Biochemist: The site on this Fusobacterium DUF2470 domain-containing protein is mostly helical, with acidic, basic and hydrophobic side chains crowded together. How does an antibody Fv cover such a surface when every polar group it buries has to give up water?

The target sequence: MKEKILNHMNSEHVESIIMYAEYYGKEKNIKTAKLVDLNDEYMVIEINGNKRINVNFIKKVTIDEIKYLLVEMSKEARNVLHPKS

The starting Fv: VH: DVQLQESGPSLVKPSQTLSLTCSVTGDSITSDDWSWIRKFPGNRLEYMGYVGRRGSQFYNPSLKSRISITRDTSKNQYYLDLNSVTTEDTATYYCANYGFDYWGQGTLVTVSA VL: DIVLTQSPATLSVTPGNSVSLSCRASQSVYKNLHWYQQKSHESPRLLIKAANQRASGIPSRFSGSGSGTDFTLSINSVETEDFGMYFCQQENIDGITFGGGTKLEIK

Computed backbone of the complex, before any changes:
């Protein structure tokens, strides 16, 4: 389960991973981002190949529900970081 | 106002490629992600996939070997190509943005010899 | 992978009465369950997002409830314009699926 989520996010949703680090992680100047681990409390993001941060999930969920929570978090981050013009 | 309009053939022969166009007016297609959805006889809806604002694609795994969704930003259009169709691909085809706030009117495509 | 089972397939109701439509997921979809209405010859229309949040412009007689695997769309005092198809839809990082629909028709 965890490995499938990590692989899918890194192959299909790199822009979401960047947004998690920017919005929830309060990081700047992100050129690359990779989701390296997760559990039911937080995800671990490697930024720019040299720094790892923990980003807490916005609520506690089961491991099976994490892939739904990731969609909610991506939508929230997008609305704040890239508001419609 | 954003408007979407499907266009393409209403009849396609088995084994051919079904090709549809969605024309978007009122906004640039680079500002959203754009989907194709189809409704079969009997009212079953199937999400087919999208093309993203950066040009990436997602395809429903059940269609992955046969589907291509592309775009032309200069024409503000995006496209569905579904290869090797059978009569089971007869459906009403809709274009819509990813959030499903905007839908086309739908176009019925019949696959028949 | 995610199957959404809607029941009943058809629901006949006299205007003025209230109804509940069921959507059941094959595994937990958290609260990422949305409801759509599709009237004859029209495109789908978003009614309820995230299980229980009415979309803009949707009358208060529509409400949604549930989480996890069992979800309900309720229509209090059905009006004649409410007849048509109702679909539930889920989304996660892997994609989007729809339920089979419930037809709401006049009794």
């Amino acid at each position: 389960m965890k490995e499938k989520i990590l692989n899918h996010m890194n192959s299909e949703h790199v822009e979401s991973i960047i947004m998690y680090a920017e919005y929830y992680g309060k990081e700047k100047n992100i050129k690359t981002a990779k989701l390296v681990d997760l559990n039911d409390e937080y995800m671990v993001i490697e930024i720019n190949g040299n720094k790892r941060i923990n980003v807490n999930f916005i609520k506690k969920v089961t491991i099976d529900e994490i892939k739904y929570l990731l969609v909610e978090m991506s939508k929230e981050a997008r609305n704040v970081l890239h508001p419609k013009s | 106002d954003v408007q979407l309009q499907e266009s393409g053939p209403s009849l396609v022969k088995p084994s051919q490629t079904l090709s549809l166009t969605c024309s978007v007016t009122g906004d640039s297609i680079t500002s959203d992600d754009w989907s194709w959805i189809r409704k079969f006889p009997g009212n079953r809806l199937e999400y087919m996939g999208y093309v993203g604002r950066r040009g990436s694609q997602f395809y429903n795994p059940s269609l992955k070997s046969r589907i291509s969704i592309t775009r032309d930003t200069s024409k503000n259009q995006y496209y569905l190509d579904l290869n090797s169709v059978t009569t089971e691909d007869t459906a009403t085809y809709y274009c819509a943005n990813y959030g499903f706030d905007y839908w086309g009117q739908g176009t019925l495509v019949t696959v028949s010899a | 992978d995610i199957v959404l089972t809607q029941s009943p397939a058809t629901l006949s109701v006299t205007p003025g009465n209230s109804v509940s439509l069921s959507c059941r997921a094959s595994q937990s979809v958290y609260k990422n369950l949305h409801w759509y209405q599709q009237k004859s010859h029209e495109s789908p229309r978003l009614l309820i997002k995230a299980a229980n949040q009415r979309a803009s412009g949707i009358p208060s007689r529509f409400s949604g409830s549930g989480s996890g695997t069992d979800f309900t769309l309720s229509i209090n005092s059905v009006e004649t314009e409410d007849f048509g198809m109702y679909f539930c839809q889920q989304e996660n990082i892997d994609g989007i699926t729809f339920g089979g629909g419930t037809k709401l028709e006049i009794k």

Structural biologist: Each round tests that against the reference, the best design so far. The structures and the changes in binding are all computed, and no measurement confirms them. Numbering is sequential along each chain. Binder residues carry VH or VL, and the others are the target's.

Biochemist: VL Asn32 rests against Tyr68 and hydrogen-bonds to its backbone. How is binding affected by VL N32S?

Structural biologist: Positively, in the prediction, so this becomes the reference. Serine stays against Tyr68 without the hydrogen bond. VH Asp32 now meets Lys84, while VL Tyr30 loses its bonds to Lys59 and Glu72. These contacts don't readily explain the gain.

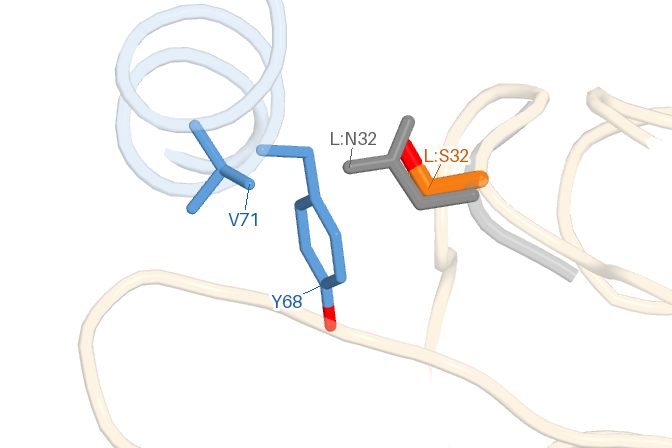
VL N32S beside Tyr68 and Val71, with the old side chain gray, the new one orange and target residues blue. Dashes in these pictures mark polar contacts in a single prediction; the text goes by what most predictions agree on, which may be fewer bonds.

Biochemist: VH Tyr102 only grazes Lys84. Tell me whether VH Y102E improves affinity.

Structural biologist: No, predicted affinity is steady, and we keep the tyrosine. Glutamate finds no lasting partner, so an opposite charge nearby is apparently not enough.

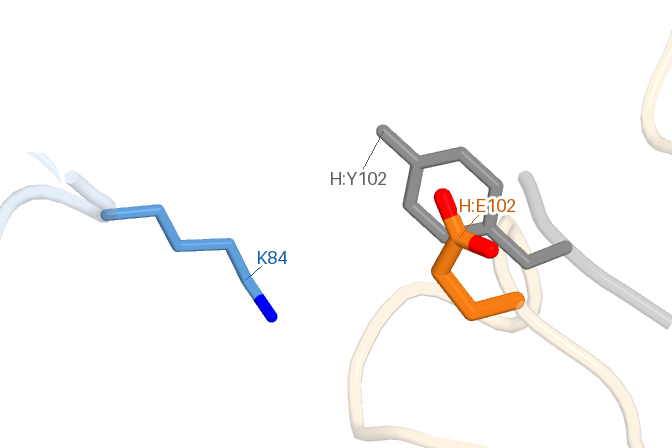
VH Y102E near Lys84.

Biochemist: VL Asp94 makes only slight contact with His8 and Lys67. Can the VL D94F variant out-bind the reference?

Structural biologist: Yes, it is predicted to, and we carry it forward. The ring lies against Lys4, Ile5, His8 and Lys67. Lysines are hydrocarbon along most of their length, so this patch probably offers more nonpolar surface than its charge suggests.

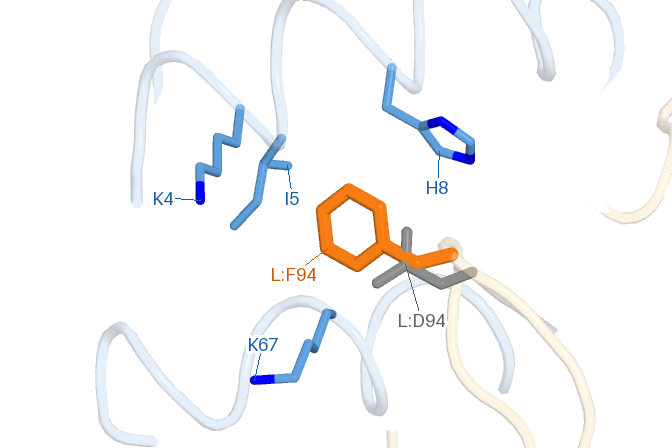
VL D94F among Lys4, Ile5, His8 and Lys67.

Biochemist: VL Glu91 touches Val71 and forms a salt bridge with Lys75. True or false: VL E91Q would boost affinity.

Structural biologist: True, computed affinity goes up, and the mutation stays. Glutamine keeps the Val71 contact and hydrogen-bonds to Lys75. A neutral amide may cost less to bury beside valine than a carboxylate. New VH contacts with His82 and Lys84 could also contribute.

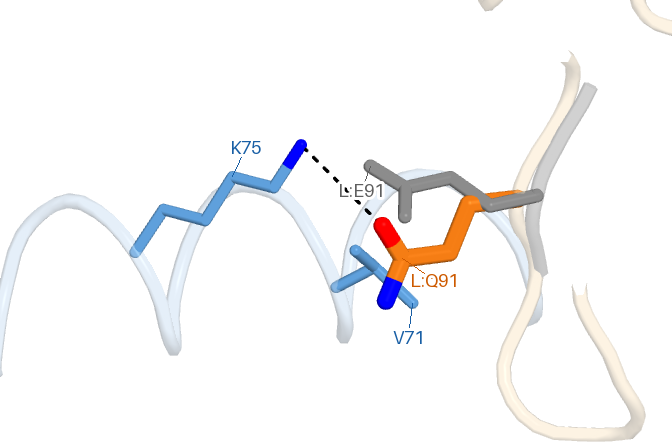
VL E91Q with Val71 and Lys75.

Biochemist: VH Asn97 brushes Lys84. VL Ile93 nestles among Ile5, His8, Met9, Lys67 and Leu70, with its backbone bonded to His8, His13 and Lys67. Would a variant with VH N97Q and VL I93A bind less well?

Structural biologist: Yes, far less well by prediction, so both are dropped. VH Gln97 has no stable contact. VL Ala93 keeps the backbone bonds but packs against Lys67 alone. An emptied hydrophobic pocket is the likely cost, though this round can't separate the mutations.

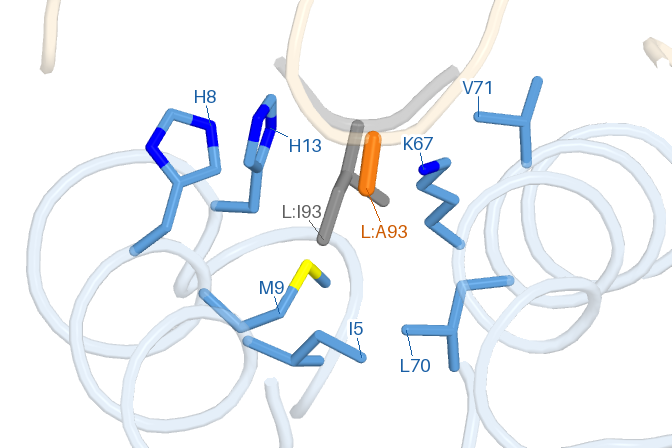
VL I93A with Ile5, His8, Met9, His13, Lys67 and Leu70.

Biochemist: VL Tyr30 now lies against Asp64, Glu65 and Tyr68, and hydrogen-bonds to Asp64. What does VL Y30F do to binding?

Structural biologist: Very little in the model, and the reference stands. Phenylalanine loses the hydrogen bond but covers the same residues, which suggests the hydroxyl is dispensable.

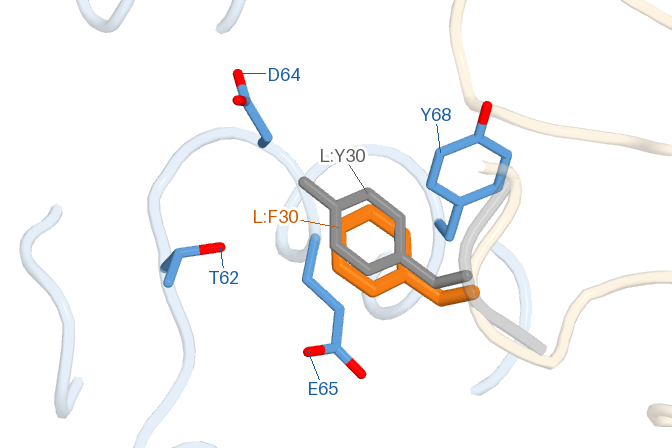
VL Y30F beside Asp64, Glu65 and Tyr68.

Biochemist: Take that same tyrosine, against Asp64, Glu65 and Tyr68. Does VL Y30E improve affinity?

Structural biologist: No, predicted affinity drops sharply, so tyrosine stays. Glutamate still touches Glu65 and Tyr68 but leaves Asp64, and VL Asn92 loses its hydrogen bond to Tyr68. Removing the ring and putting a negative charge beside Glu65 probably both hurt.

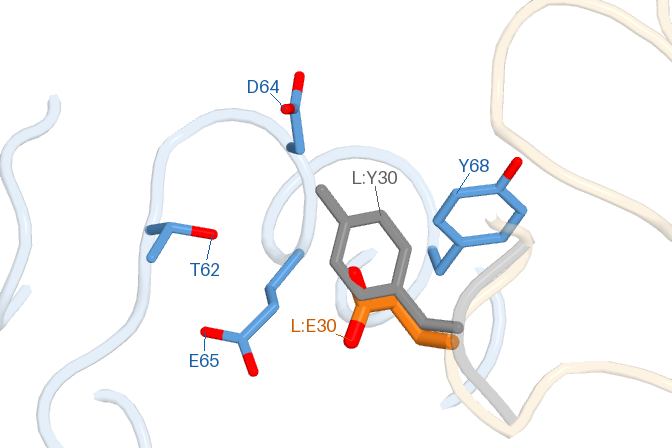
VL Y30E beside Asp64, Glu65 and Tyr68.

Biochemist: VH Tyr50 touches and hydrogen-bonds to His13. VH Arg53 lies along Glu15, Met19 and His82, with salt bridges to Glu15 and Glu22 and a hydrogen bond to His82. Can VH Y50K with VH R53Y out-bind the reference?

Structural biologist: Yes, the pair is predicted to, and it becomes the reference. VH Lys50 retains a bond to His13. VH Tyr53 gives up the salt bridges and His82, but covers Glu15 and Met19 and bonds to Glu15 through its backbone. VH Arg54, Gly55 and Ser56 gain hydrogen bonds to the Lys31 backbone, Glu15 and the Glu12 backbone, respectively. The whole loop may sit better, but neither mutation can take the credit alone.

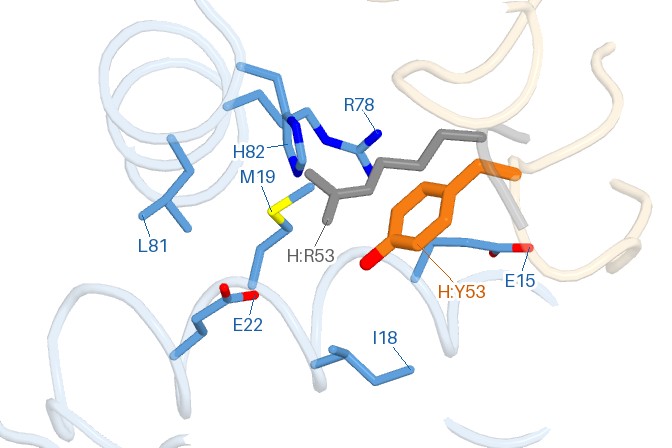
VH R53Y near Glu15, Met19, Glu22 and His82.

Biochemist: VH Asp32 forms salt bridges with Arg78 and Lys84. True or false: VH D32Q would raise affinity.

Structural biologist: False; computed affinity goes down, and aspartate stays. Glutamine merely rests against Arg78, and VH Val2 and VH Asp27 also lose Lys84. With basic partners on hand, this negative charge seems to repay the cost of shedding water.

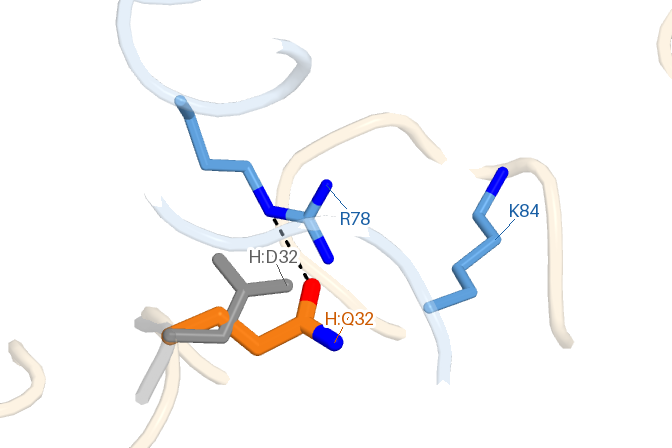
VH D32Q near Arg78 and Lys84.

Biochemist: VH Tyr98 lies across Ser74, Lys75 and Arg78. Would the VH Y98F variant bind less well?

Structural biologist: No, it is expected to bind about as well, and the reference is unchanged. Phenylalanine touches the same residues, so the hydroxyl appears to add little.

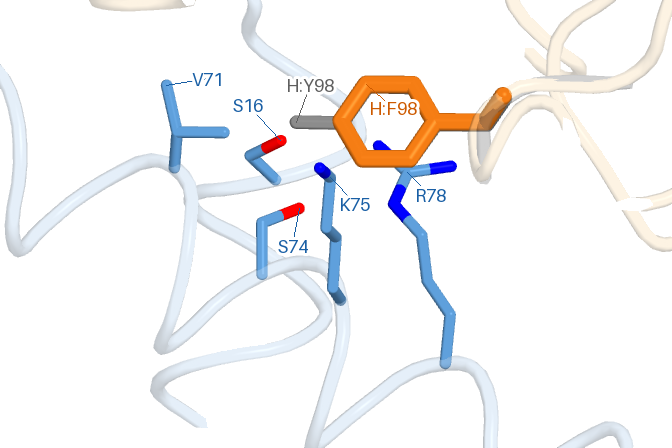
VH Y98F with Ser74, Lys75 and Arg78.

Biochemist: VL Val29 sits against Tyr68. How is binding affected by VL V29W?

Structural biologist: Very negatively, in the prediction, so we keep valine. Tryptophan reaches Lys59, Glu65 and Leu69 as well as Tyr68. However, VL Ser28 loses its backbone bond to Tyr68, and VH contacts with Ser74 and Lys84 disappear. The bulky ring may push the Fv out of position, outweighing the extra surface it covers.

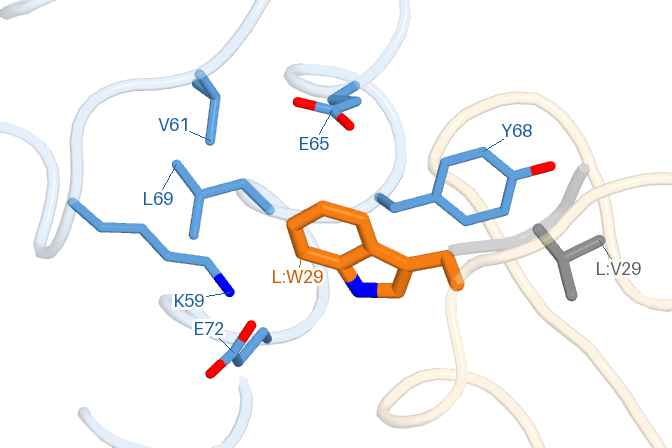
VL V29W among Lys59, Glu65, Tyr68 and Leu69.

Biochemist: VL Phe94 covers Lys4, Ile5, His8 and Lys67. Tell me whether reverting it, with VL F94D, improves affinity.

Structural biologist: No, modelled affinity drops, and phenylalanine remains. Aspartate makes a salt bridge with Lys67 but gives up the packing. In both directions, then, the ring seems worth more than the charge.

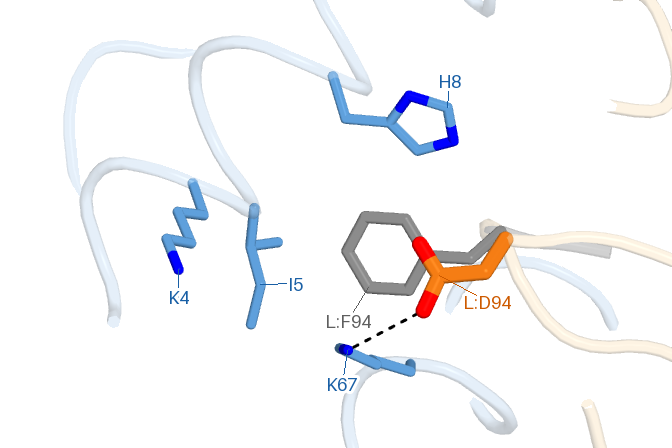
VL F94D among Lys4, Ile5, His8 and Lys67.

Biochemist: VH Lys50 hydrogen-bonds to His13. Can the VH K50R variant out-bind the reference?

Structural biologist: No, the prediction is a tie, and lysine stays. Arginine keeps the His13 bond and reaches the Glu12 backbone. But VH Ser56 loses its own bond there, and the salt bridge from VH Asp32 to Arg78 goes, so gains and losses may cancel.

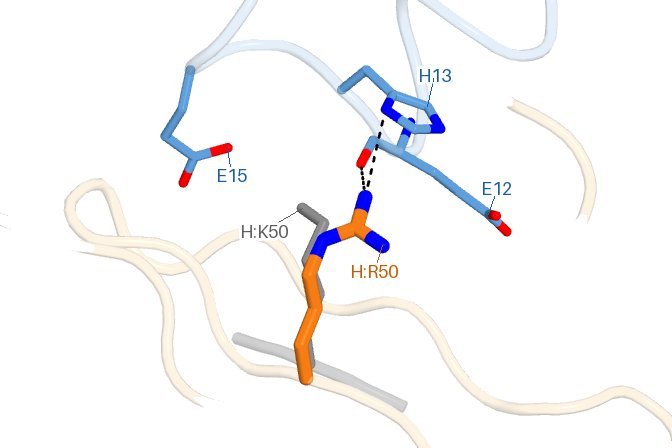
VH K50R near Glu12, His13 and Glu15.

Biochemist: Back to VL Tyr30, bonded to Asp64 and lying against it, Glu65 and Tyr68. True or false: VL Y30K would boost affinity.

Structural biologist: False; predicted affinity goes down, so it isn't adopted. Lysine forms a salt bridge with Asp64 and touches Glu65 and Tyr68, yet VL Asn92 again loses its bond to Tyr68. Phenylalanine is tolerated and both charges cost something, lysine less than glutamate. I infer that the flat ring matters most here.

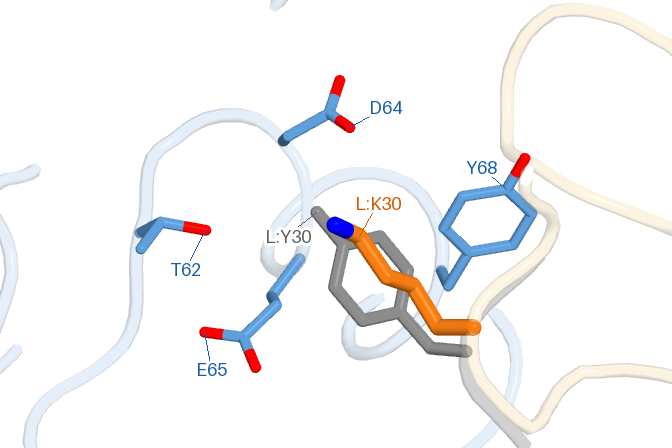
VL Y30K beside Asp64, Glu65 and Tyr68.

Biochemist: VH Gly52 is just within reach of Glu15, and VH Gly55 bonds to it through the backbone. Would a variant with VH G52H and VH G55L bind less well?

Structural biologist: Yes, it is predicted to bind far less well, and neither is kept. The model can't place this variant reliably, so its contacts are unknown. Glycine allows close approach and tight turns, which larger residues might prevent, but either mutation or both could be responsible.

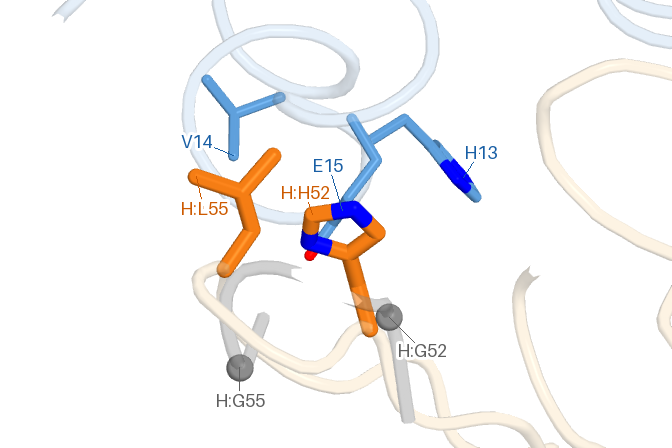
VH G52H and VH G55L near His13, Val14 and Glu15, with the variant overlaid on the earlier design's pose.

Biochemist: VL Ser28 hydrogen-bonds to Tyr68 through its backbone. How is binding affected by VL S28R?

Structural biologist: It isn't, really, as far as the prediction goes, and serine stays. Arginine keeps that bond and adds nothing, presumably because the side chain points away from the target.

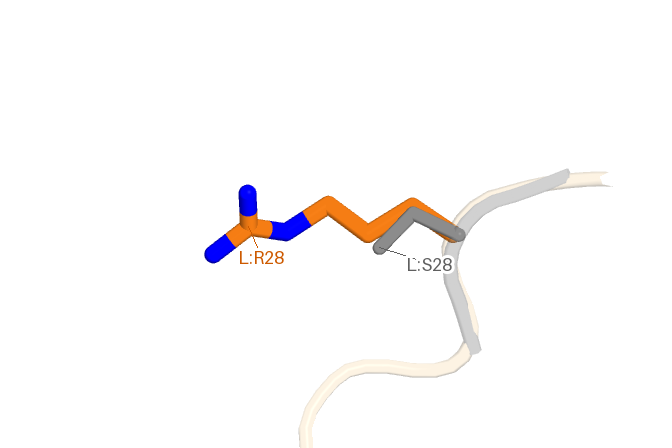
VL S28R, with no target residue close enough to be drawn.

Biochemist: Which design comes out best overall?

Structural biologist: The one with VL N32S, VL E91Q, VL D94F, VH Y50K and VH R53Y. It is predicted to bind far better than the start, and its interface is modelled with confidence.

Its sequence: VH: DVQLQESGPSLVKPSQTLSLTCSVTGDSITSDDWSWIRKFPGNRLEYMGKVGYRGSQFYNPSLKSRISITRDTSKNQYYLDLNSVTTEDTATYYCANYGFDYWGQGTLVTVSA VL: DIVLTQSPATLSVTPGNSVSLSCRASQSVYKSLHWYQQKSHESPRLLIKAANQRASGIPSRFSGSGSGTDFTLSINSVETEDFGMYFCQQQNIFGITFGGGTKLEIK

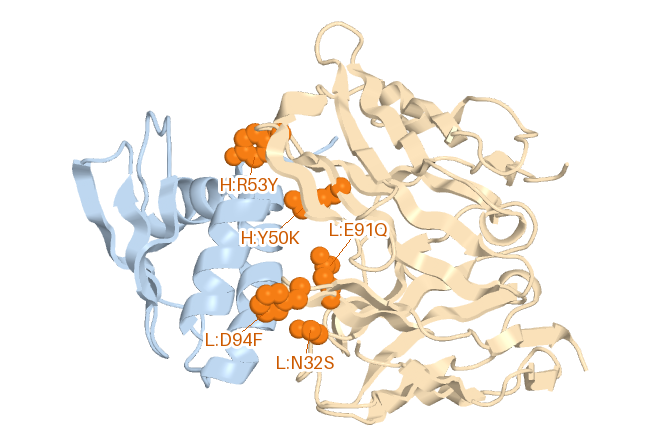
The whole final complex, with the target pale blue, the binder pale orange and side chains that differ from the start as orange spheres.

Biochemist: So what does this target want from a binder?

Structural biologist: On VL, the predictions favor rings and hydrophobic packing: Phe94 over Lys4, Ile5, His8 and Lys67, probably Ile93 in the neighboring pocket, and tyrosine or phenylalanine at position 30 against Tyr68. They also prefer a neutral VL Gln91 by Val71 and Lys75, and a small VL Ser32.

On VH, they favor an acidic Asp32 facing Arg78 and Lys84, and accept either aromatic tested at position 98. Lysine or arginine at VH 50, together with VH Tyr53, suits the region around His13, Glu15 and Met19, where the loop's backbone supplies hydrogen bonds.

They argue against tryptophan at VL 29, enlarging VH Gly52 and Gly55 together, either charge at VL 30, and aspartate at VL 94. At those last two positions, even a salt bridge is not predicted to make up for a lost ring.